Client: The target is a hemerythrin-like domain-containing protein from Phyllobacteriaceae, with this sequence: MMKASLVLSDVVAIKNSIDQSLSEANERGLSHYPFWRRVLPIVSSNQIYQIEASELAPLMEAKANEIVYAATDMLMQHSVLIAALQSYSEKRGELKKIIKRHTATEDGVLTSGLTESEVAEMAPYEIELESLIKEVRSRLHPVQELAEKVTFGIGPAIQKHYGDNDFPVFVAAQIGQEAATES

The starting minibinder is: SLFQTSSTVRKLVAEKMEDSGGSDTVTIDSDDLKDLDWIEIPLGKDENGNHLYEVYYFDPSEQ

This is the structural model for those sequences.
Amino acid sequence: MMKASLVLSDVVAIKNSIDQSLSEANERGLSHYPFWRRVLPIVSSNQIYQIEASELAPLMEAKANEIVYAATDMLMQHSVLIAALQSYSEKRGELKKIIKRHTATEDGVLTSGLTESEVAEMAPYEIELESLIKEVRSRLHPVQELAEKVTFGIGPAIQKHYGDNDFPVFVAAQIGQEAATES
Amino acid sequence: SLFQTSSTVRKLVAEKMEDSGGSDTVTIDSDDLKDLDWIEIPLGKDENGNHLYEVYYFDPSEQ
């Protein structure tokens, strides 16, 4: 199914965005800083997908129950990942409003100075941001595994059923084949 | 690089410095940067106990 390859692509993009941010932070000697401070805003599709009955029926006819369960679980876990990312982005935007003004020098480097009261105002946001980005990171591998299982499992399951049962060619099998080549 | 100031921000700073008659520092309101993403790096405290941050803003269209 095309949705599984879109989920896989999204998870890979998120992972690459985090890995690039951490690599550049390491080059600057920032490995001791909290994780959320070392991660730039993450590129994501921000799409949540639903499974329709017409997508499940061929798999159920093929008795590919493992693929049906993996697809359902994949979309649910991806939606939880997207929700965490959206909350992370929203909290970053809220934190940005506490840092109201910057001092800039000729080279374009911006600096902010915050009072203890302003830092105290930031503290609950920092705690939540750290929790959210750690949740995002912990969810990447499980979602990727499910997305790979669905992406690469659909074609063989459908081909086995129709080849074994001598049924007519299933036009949706071409759509599944196209999704597999995209991955 | 993720730790580089965008050309959009550099232009804004240059414009404000020119308007101020060539001051070596200027103030940028974060509302002028509202459409940009950002990262901040803690730099420690100054003599008055204020917490200093180095801040980078990114224009997604430049990435």
């Amino acid at each position: 199914m095309m949705k599984a390859s879109l989920v896989l692509s999204d998870v890979v993009a998120i992972k690459n965005s985090i890995d690039q941010s951490l690599s550049e932070a390491n080059e600057r000697g920032l490995s001791h800083y909290p994780f959320w401070r070392r991660v730039l805003p993450i590129v994501s599709s921000n799409q949540i997908y639903q499974i329709e009955a017409s997508e499940l029926a061929p798999l159920m006819e093929a008795k590919a129950n493992e693929i049906v369960y993996a697809a359902t679980d994949m979309l649910m876990q991806h939606s939880v990942l997207i929700a965490a990312l959206q909350s992370y982005s929203e909290k970053r935007g809220e934190l940005k409003k506490i840092i109201k003004r910057h001092t800039a020098t000729e080279d374009g480097v911006l600096t902010s100075g915050l009072t203890e009261s302003e830092v105290a105002e930031m503290a609950p946001y920092e705690i939540e941001l750290e929790s959210l980005i750690k949740e995002v990171r912990s969810r990447l591998h499980p979602v990727q595994e499910l997305a790979e299982k669905v992406t690469f499992g659909i074609g063989p399951a459908i081909q086995k059923h129709y080849g074994d049962n001598d049924f007519p060619v299933f036009v949706a099998a071409q759509i599944g084949q196209e999704a597999a080549t995209e991955s | 690089s993720l730790f580089q100031t965008s050309s959009t921000v550099r232009k804004l700073v240059a414009e404000k410095m020119e308007d101020s008659g060539g001051s070596d520092t200027v103030t940028i309101d974060s509302d002028d940067l509202k459409d940009l993403d950002w990262i901040e790096i803690p730099l420690g405290k100054d003599e008055n106990g204020n917490h200093l941050y180095e801040v980078y803003y990114f224009d997604p269209s430049e990435q």

Consultant: All structures and effects on binding here are computed, judged from how a structure prediction model rates the interface, and none is measured.

Client: The first step makes the substitutions S1Q and I28L in the binder. What happens?

Consultant: Predicted affinity falls, so the starting design remains the reference. At the binder's N-terminus, Gln1 loses the hydrogen bond that Ser1 makes to target Glu24. In the first strand, Leu28 rests against target His102 but lacks Ile28's backbone pairing with it. Either loss could matter.

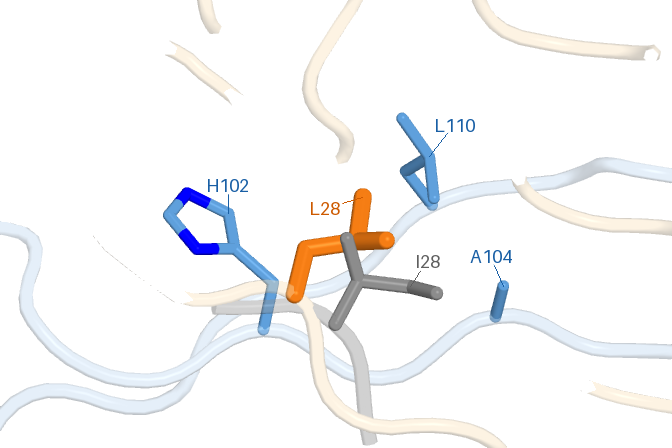
I28L beside target His102, Ala104 and Leu110, with the old side chain gray, the new one orange and target residues blue. In every panel, a dashed line is a polar contact in that particular model; only those that persist from model to model count as bonds in the text.

Client: What about L2I with S30A, both in loops?

Consultant: Predicted affinity holds steady, and the reference stays. Ile2 keeps Leu2's contacts with target Ser21, Glu24 and Leu40. Ala30 gives up Ser30's side-chain hydrogen bonds but still pairs with the backbone of target Lys100, suggesting that the hydroxyl is dispensable.

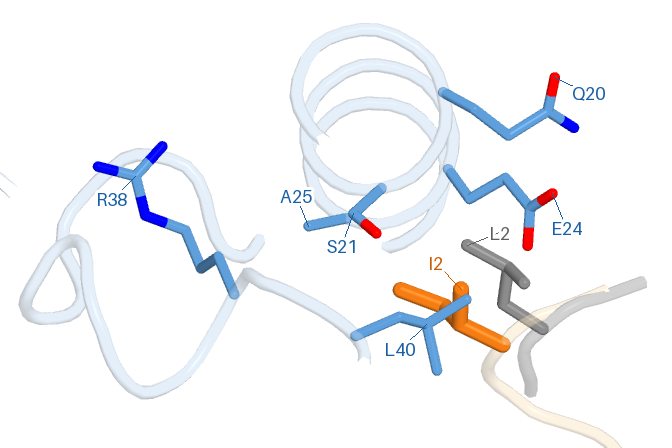
L2I near target Ser21, Glu24 and Leu40.

Client: And F3A with T25W?

Consultant: This pair lowers predicted affinity. In the N-terminal loop, Phe3 lies against target Glu24, Arg28 and Leu30, whereas Ala3 finds no lasting contact. Trp25, in the first strand, gains packing on target Thr103, which may be too little to make up for the missing ring.

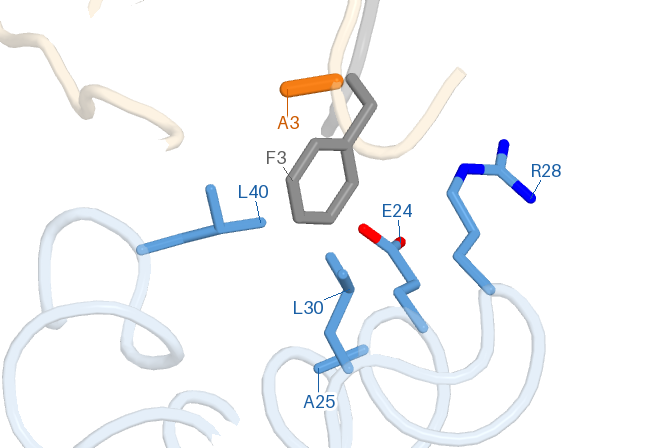
F3A with target Glu24, Arg28 and Leu30.

Client: How does V9D with S30Y fare?

Consultant: Predicted affinity is essentially unchanged, and neither substitution is kept. In the helix, Asp9 only grazes target Leu110, Val9's partner, but binder Val13 takes up that contact. Tyr30 leaves target Lys100 for Lys97. The binder seems to compensate by shifting.

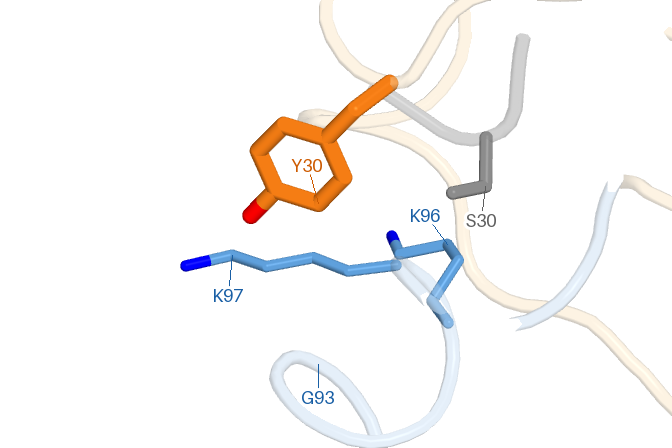
S30Y near target Lys96 and Lys97, with the old binder overlaid on the new pose.

Client: What comes of V13A with L33S?

Consultant: Predicted affinity falls sharply, and the model cannot place the binder reliably. In the reference, helix residue Val13 sits against target Ala104 and Gly108, while loop residue Leu33 hydrogen-bonds through its backbone to target Lys96. Both substitutions remove hydrophobic bulk, which might undermine the interface or the binder's own fold.

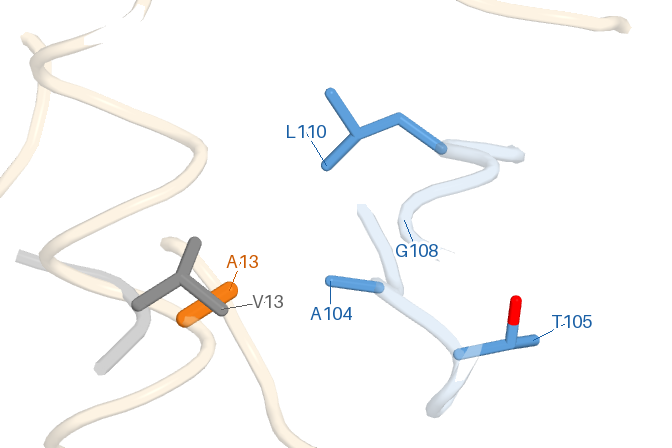
V13A beside target Ala104, Gly108 and Leu110.

Client: The next step pairs S1T with E40R.

Consultant: Predicted affinity falls. Thr1 loses the hydrogen bond to target Glu24. In the second strand, Arg40 trades Glu40's salt bridge with target Arg37 for packing on target Ile99 and Met122. A positive charge may sit poorly among those nonpolar side chains, though S1T could also be responsible.

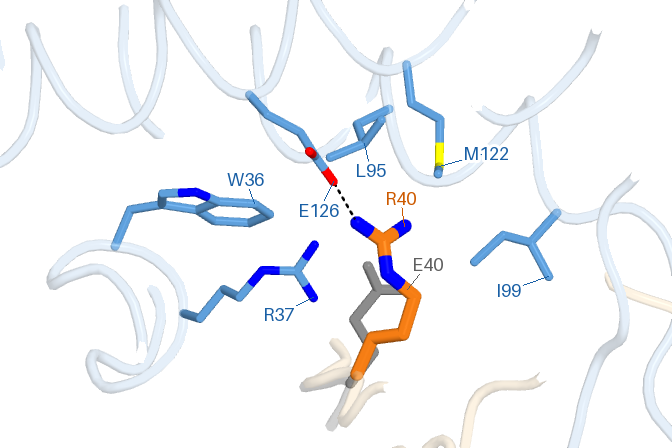
E40R among target Arg37, Ile99 and Met122.

Client: What does M17S with L33S do?

Consultant: It brings a large fall in predicted affinity, with no dependable pose. Met17, in the helix, normally covers target Thr105 and Glu106, and serine is much shorter. Both steep falls so far share L33S, which casts suspicion on a small polar residue there without isolating it.

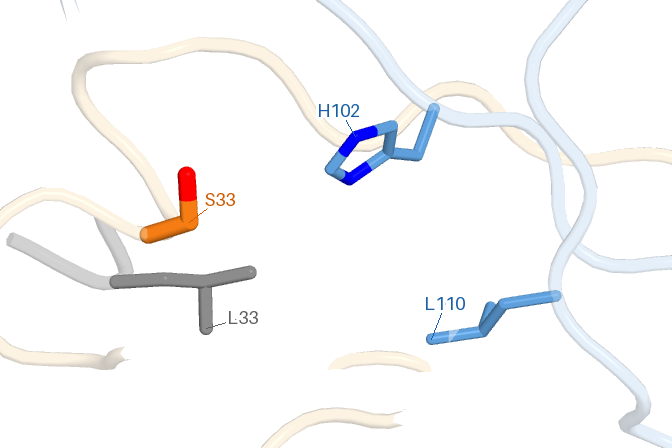
L33S near target His102 and Leu110.

Client: And D24Y together with H51K?

Consultant: Predicted affinity goes down. Loop position 24 hardly meets the target with either side chain. In the third strand, Lys51 keeps the backbone pairing with target Leu114 but loses His51's hydrogen bond and packing with target Glu116. Binder Lys45 also loses its salt bridge to Glu116, so the added positive charge does not appear to help.

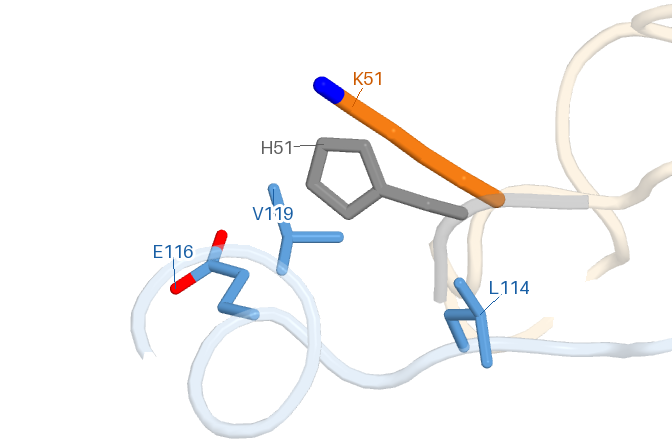
H51K with target Leu114, Glu116 and Val119.

Client: What about L52F and E54D, both in the third strand?

Consultant: Again, predicted affinity falls. Phe52 gains contact with target Gly113, but the shorter Asp54 scarcely reaches target Val109, against which Glu54 rests. Binder His51 also stops packing on target Glu116. Length may matter at position 54, since the charge is the same.

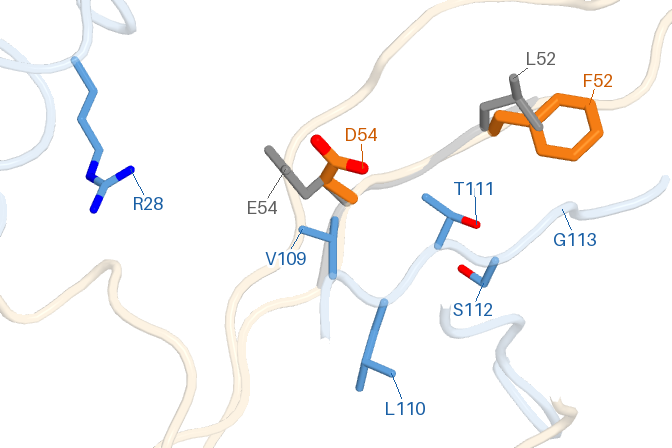
L52F and E54D along target Val109, Thr111 and Gly113.

Client: How does the binder take V26P with H51P?

Consultant: Predicted affinity drops steeply, and no trustworthy complex emerges. Val26 and His51 pair their strands with the backbones of target Ala104 and Leu114, respectively. Proline has no amide hydrogen to donate and distorts strands, so both pairings are plausibly disrupted.

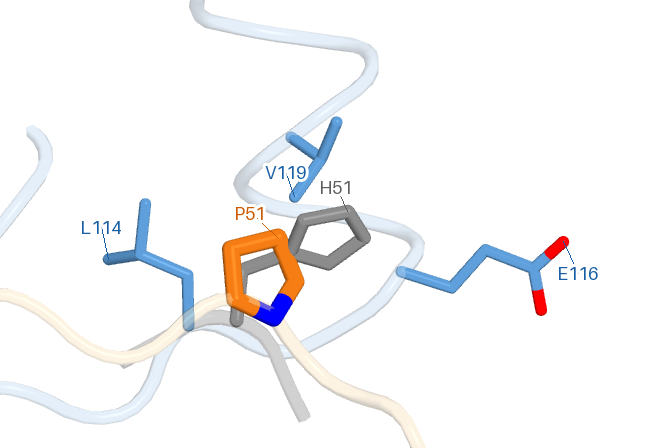
H51P beside target Leu114, Glu116 and Val119.

Client: And F3L with H51F?

Consultant: The result is lower predicted affinity. Of Phe3's partners, Leu3 keeps only target Arg28, and binder Ser1 and Leu2 lose their hydrogen bonds to target Glu24. Phe51 preserves the backbone pairing and packing, but its ring cannot hydrogen-bond to target Glu116.

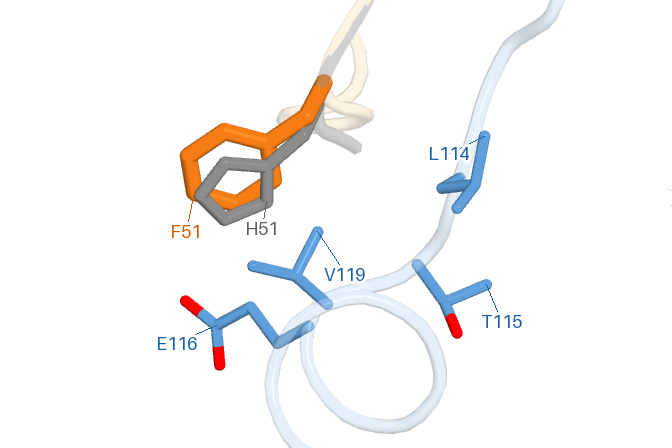
H51F with target Leu114, Glu116 and Val119.

Client: What happens with I28L and D29N in the first strand?

Consultant: Predicted affinity falls. Leu28 keeps its backbone pairing with target His102 this time, and position 29 stays peripheral. As in the earlier I28L step, though, binder Val9 leaves target Leu110 and binder Ser30 loses hydrogen bonding. Isoleucine's branching close to the backbone may hold this region in better shape.

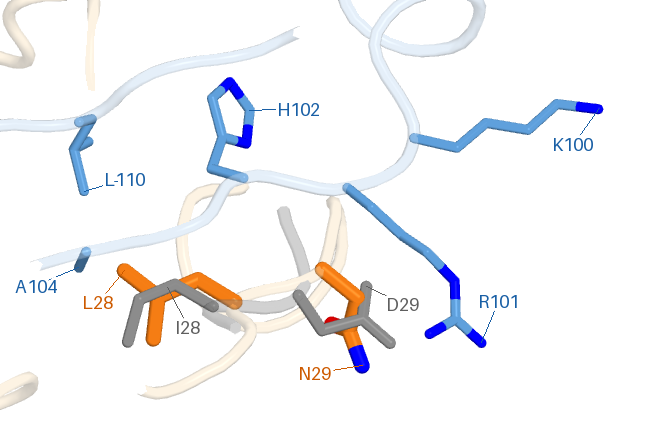
I28L and D29N near target Lys100, Arg101 and His102.

Client: The next step combines L2N and F3R.

Consultant: Predicted affinity declines. Polar Asn2 only brushes target Glu24 and Leu40, which Leu2 lies against. Arg3 gains a hydrogen bond to the backbone of target Arg38 but brings its positive charge close to target Arg28. This patch appears to prefer nonpolar partners.

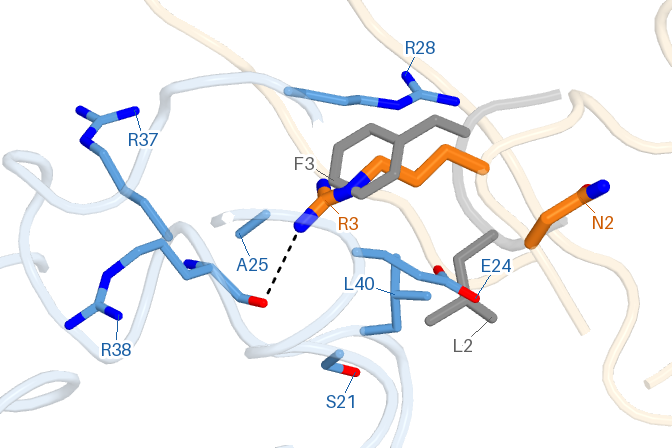
L2N and F3R among target Glu24, Arg28, Arg38 and Leu40.

Client: What about V9R with N50S?

Consultant: Predicted affinity falls a long way, leaving the binder's position uncertain. Asn50, in the third strand, has little target contact to lose. Arginine may be too bulky where Val9 meets target Leu110. Charge in itself is a weaker explanation, since the step with Asp9 is tolerated.

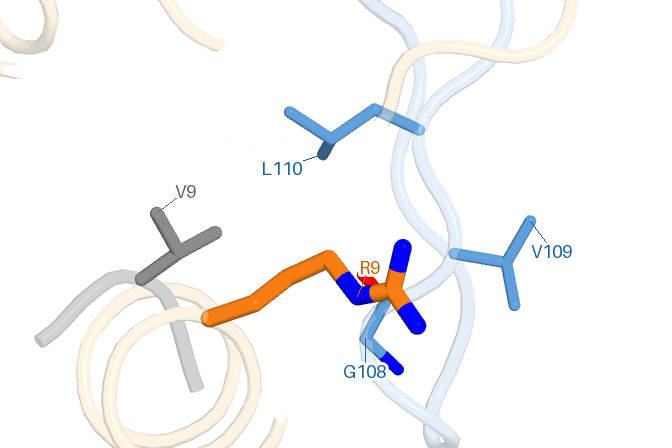
V9R near target Gly108, Val109 and Leu110, with the variant overlaid on the reference pose.

Client: And I28S with H51F?

Consultant: Predicted affinity falls here too. The first strand slips: Ser28 pairs with target Lys100, binder Val26 takes over target His102, and binder Met17 leaves target Thr105 and Glu106. Ile28 may help set the strand's register. Phe51 again lacks the hydrogen bond to target Glu116, so the cost cannot be divided.

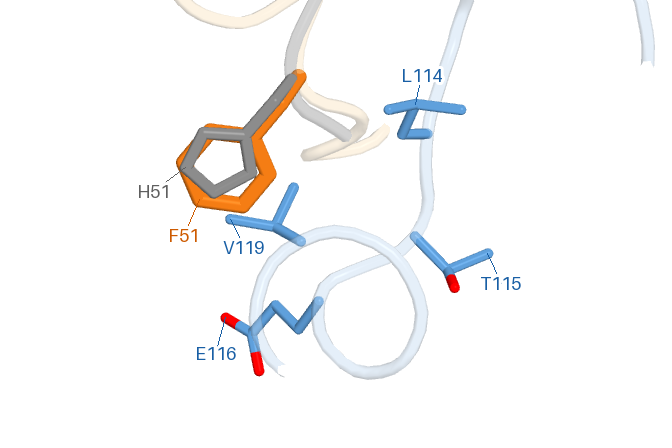
H51F beside target Leu114, Thr115 and Glu116.

Client: How do L33R and I41L turn out?

Consultant: They reduce predicted affinity. Arg33 hydrogen-bonds to the backbones of target Ile99 and Lys100, while binder Ser30 loses its side-chain bonds there. In the second strand, Leu41 keeps Ile41's contact with target Leu30 and adds target Tyr33 and Arg37. Despite those gains, rearranging the loop may be costly.

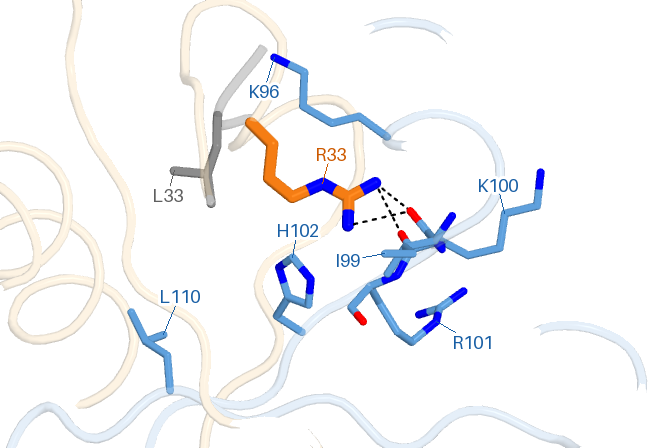
L33R near target Lys96, Ile99 and Lys100.

Client: What about T5N with E40M?

Consultant: Predicted affinity rises, and this design becomes the reference. In the N-terminal loop, Asn5 hydrogen-bonds to the backbone of target Gly108, which Thr5 hardly reaches. Met40 gives up the salt bridge with target Arg37, hydrogen-bonds to it through the backbone, and settles against target Trp36, Ile99 and Met122. Arg40 reaches some of the same surface, but uncharged methionine probably suits it better. Either substitution could account for the gain.

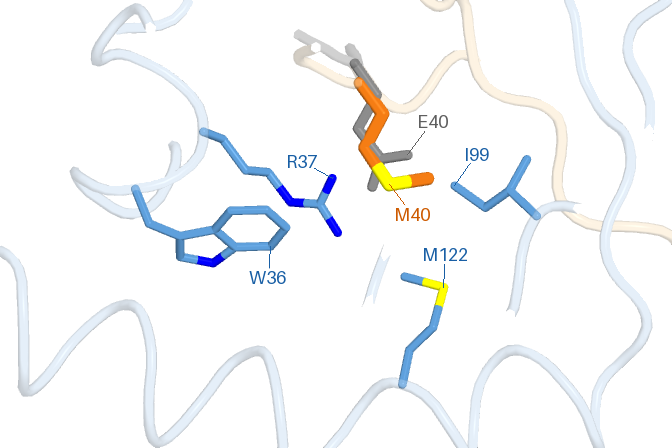
E40M among target Trp36, Arg37, Ile99 and Met122.

Client: And S30A with L33F, added to that reference?

Consultant: Predicted affinity rises again, so both are carried forward. Ala30 keeps the backbone pairing with target Lys100 and adds packing on target His102. Phe33 restores the backbone hydrogen bond to target Lys96, which Leu33 loses in the preceding step. Its ring may steady the loop, although the contacts do not show this. S30A makes no evident difference alongside L2I, which hints at a role for L33F without proving one.

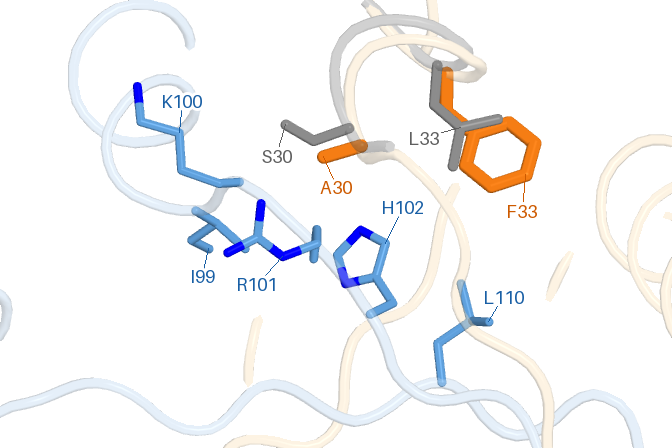
S30A and L33F near target Lys100, His102 and Leu110.

Client: Which design is best overall?

Consultant: The one with T5N, S30A, L33F and E40M. Its predicted affinity is far above that of the start, and its interface is modelled with confidence.

Its sequence is: SLFQNSSTVRKLVAEKMEDSGGSDTVTIDADDFKDLDWIMIPLGKDENGNHLYEVYYFDPSEQ

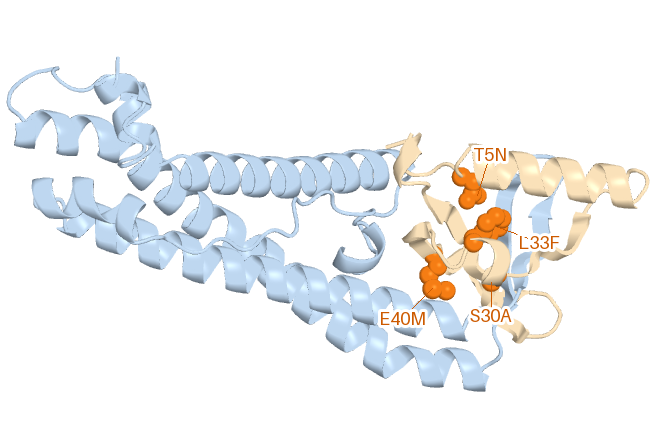
The whole final complex, with the target pale blue, the binder pale orange and the changed side chains as orange spheres.

Client: What does this target want from a binder?

Consultant: The predictions favor strand pairing supported by nonpolar packing, though paired substitutions leave individual preferences tentative. Binder Val26, Ile28 and Ala30 pair with target Ala104, His102 and Lys100, while binder His51, Tyr53 and Val55 pair with target Leu114, Ser112 and Leu110. Binder Trp38 and Tyr57 flank target Lys96, but neither is varied.

Among the binder's side chains, the predictions favor leucine or isoleucine at 2 and phenylalanine at 3, against the patch around target Glu24 and Leu40. They also favor hydrophobic bulk at 13, 17 and 33, isoleucine at 28, and methionine at 40 for target Ile99 and Met122. Polar residues suit specific partners: binder Ser1, Asn5 and His51 hydrogen-bond to target Glu24, Gly108 and Glu116, respectively.

They argue against proline in the pairing strands, shrinking the hydrophobic side chains at 3, 13, 17, 28 or 33, shortening Glu54, and placing arginine at 3, 9, 33 or 40.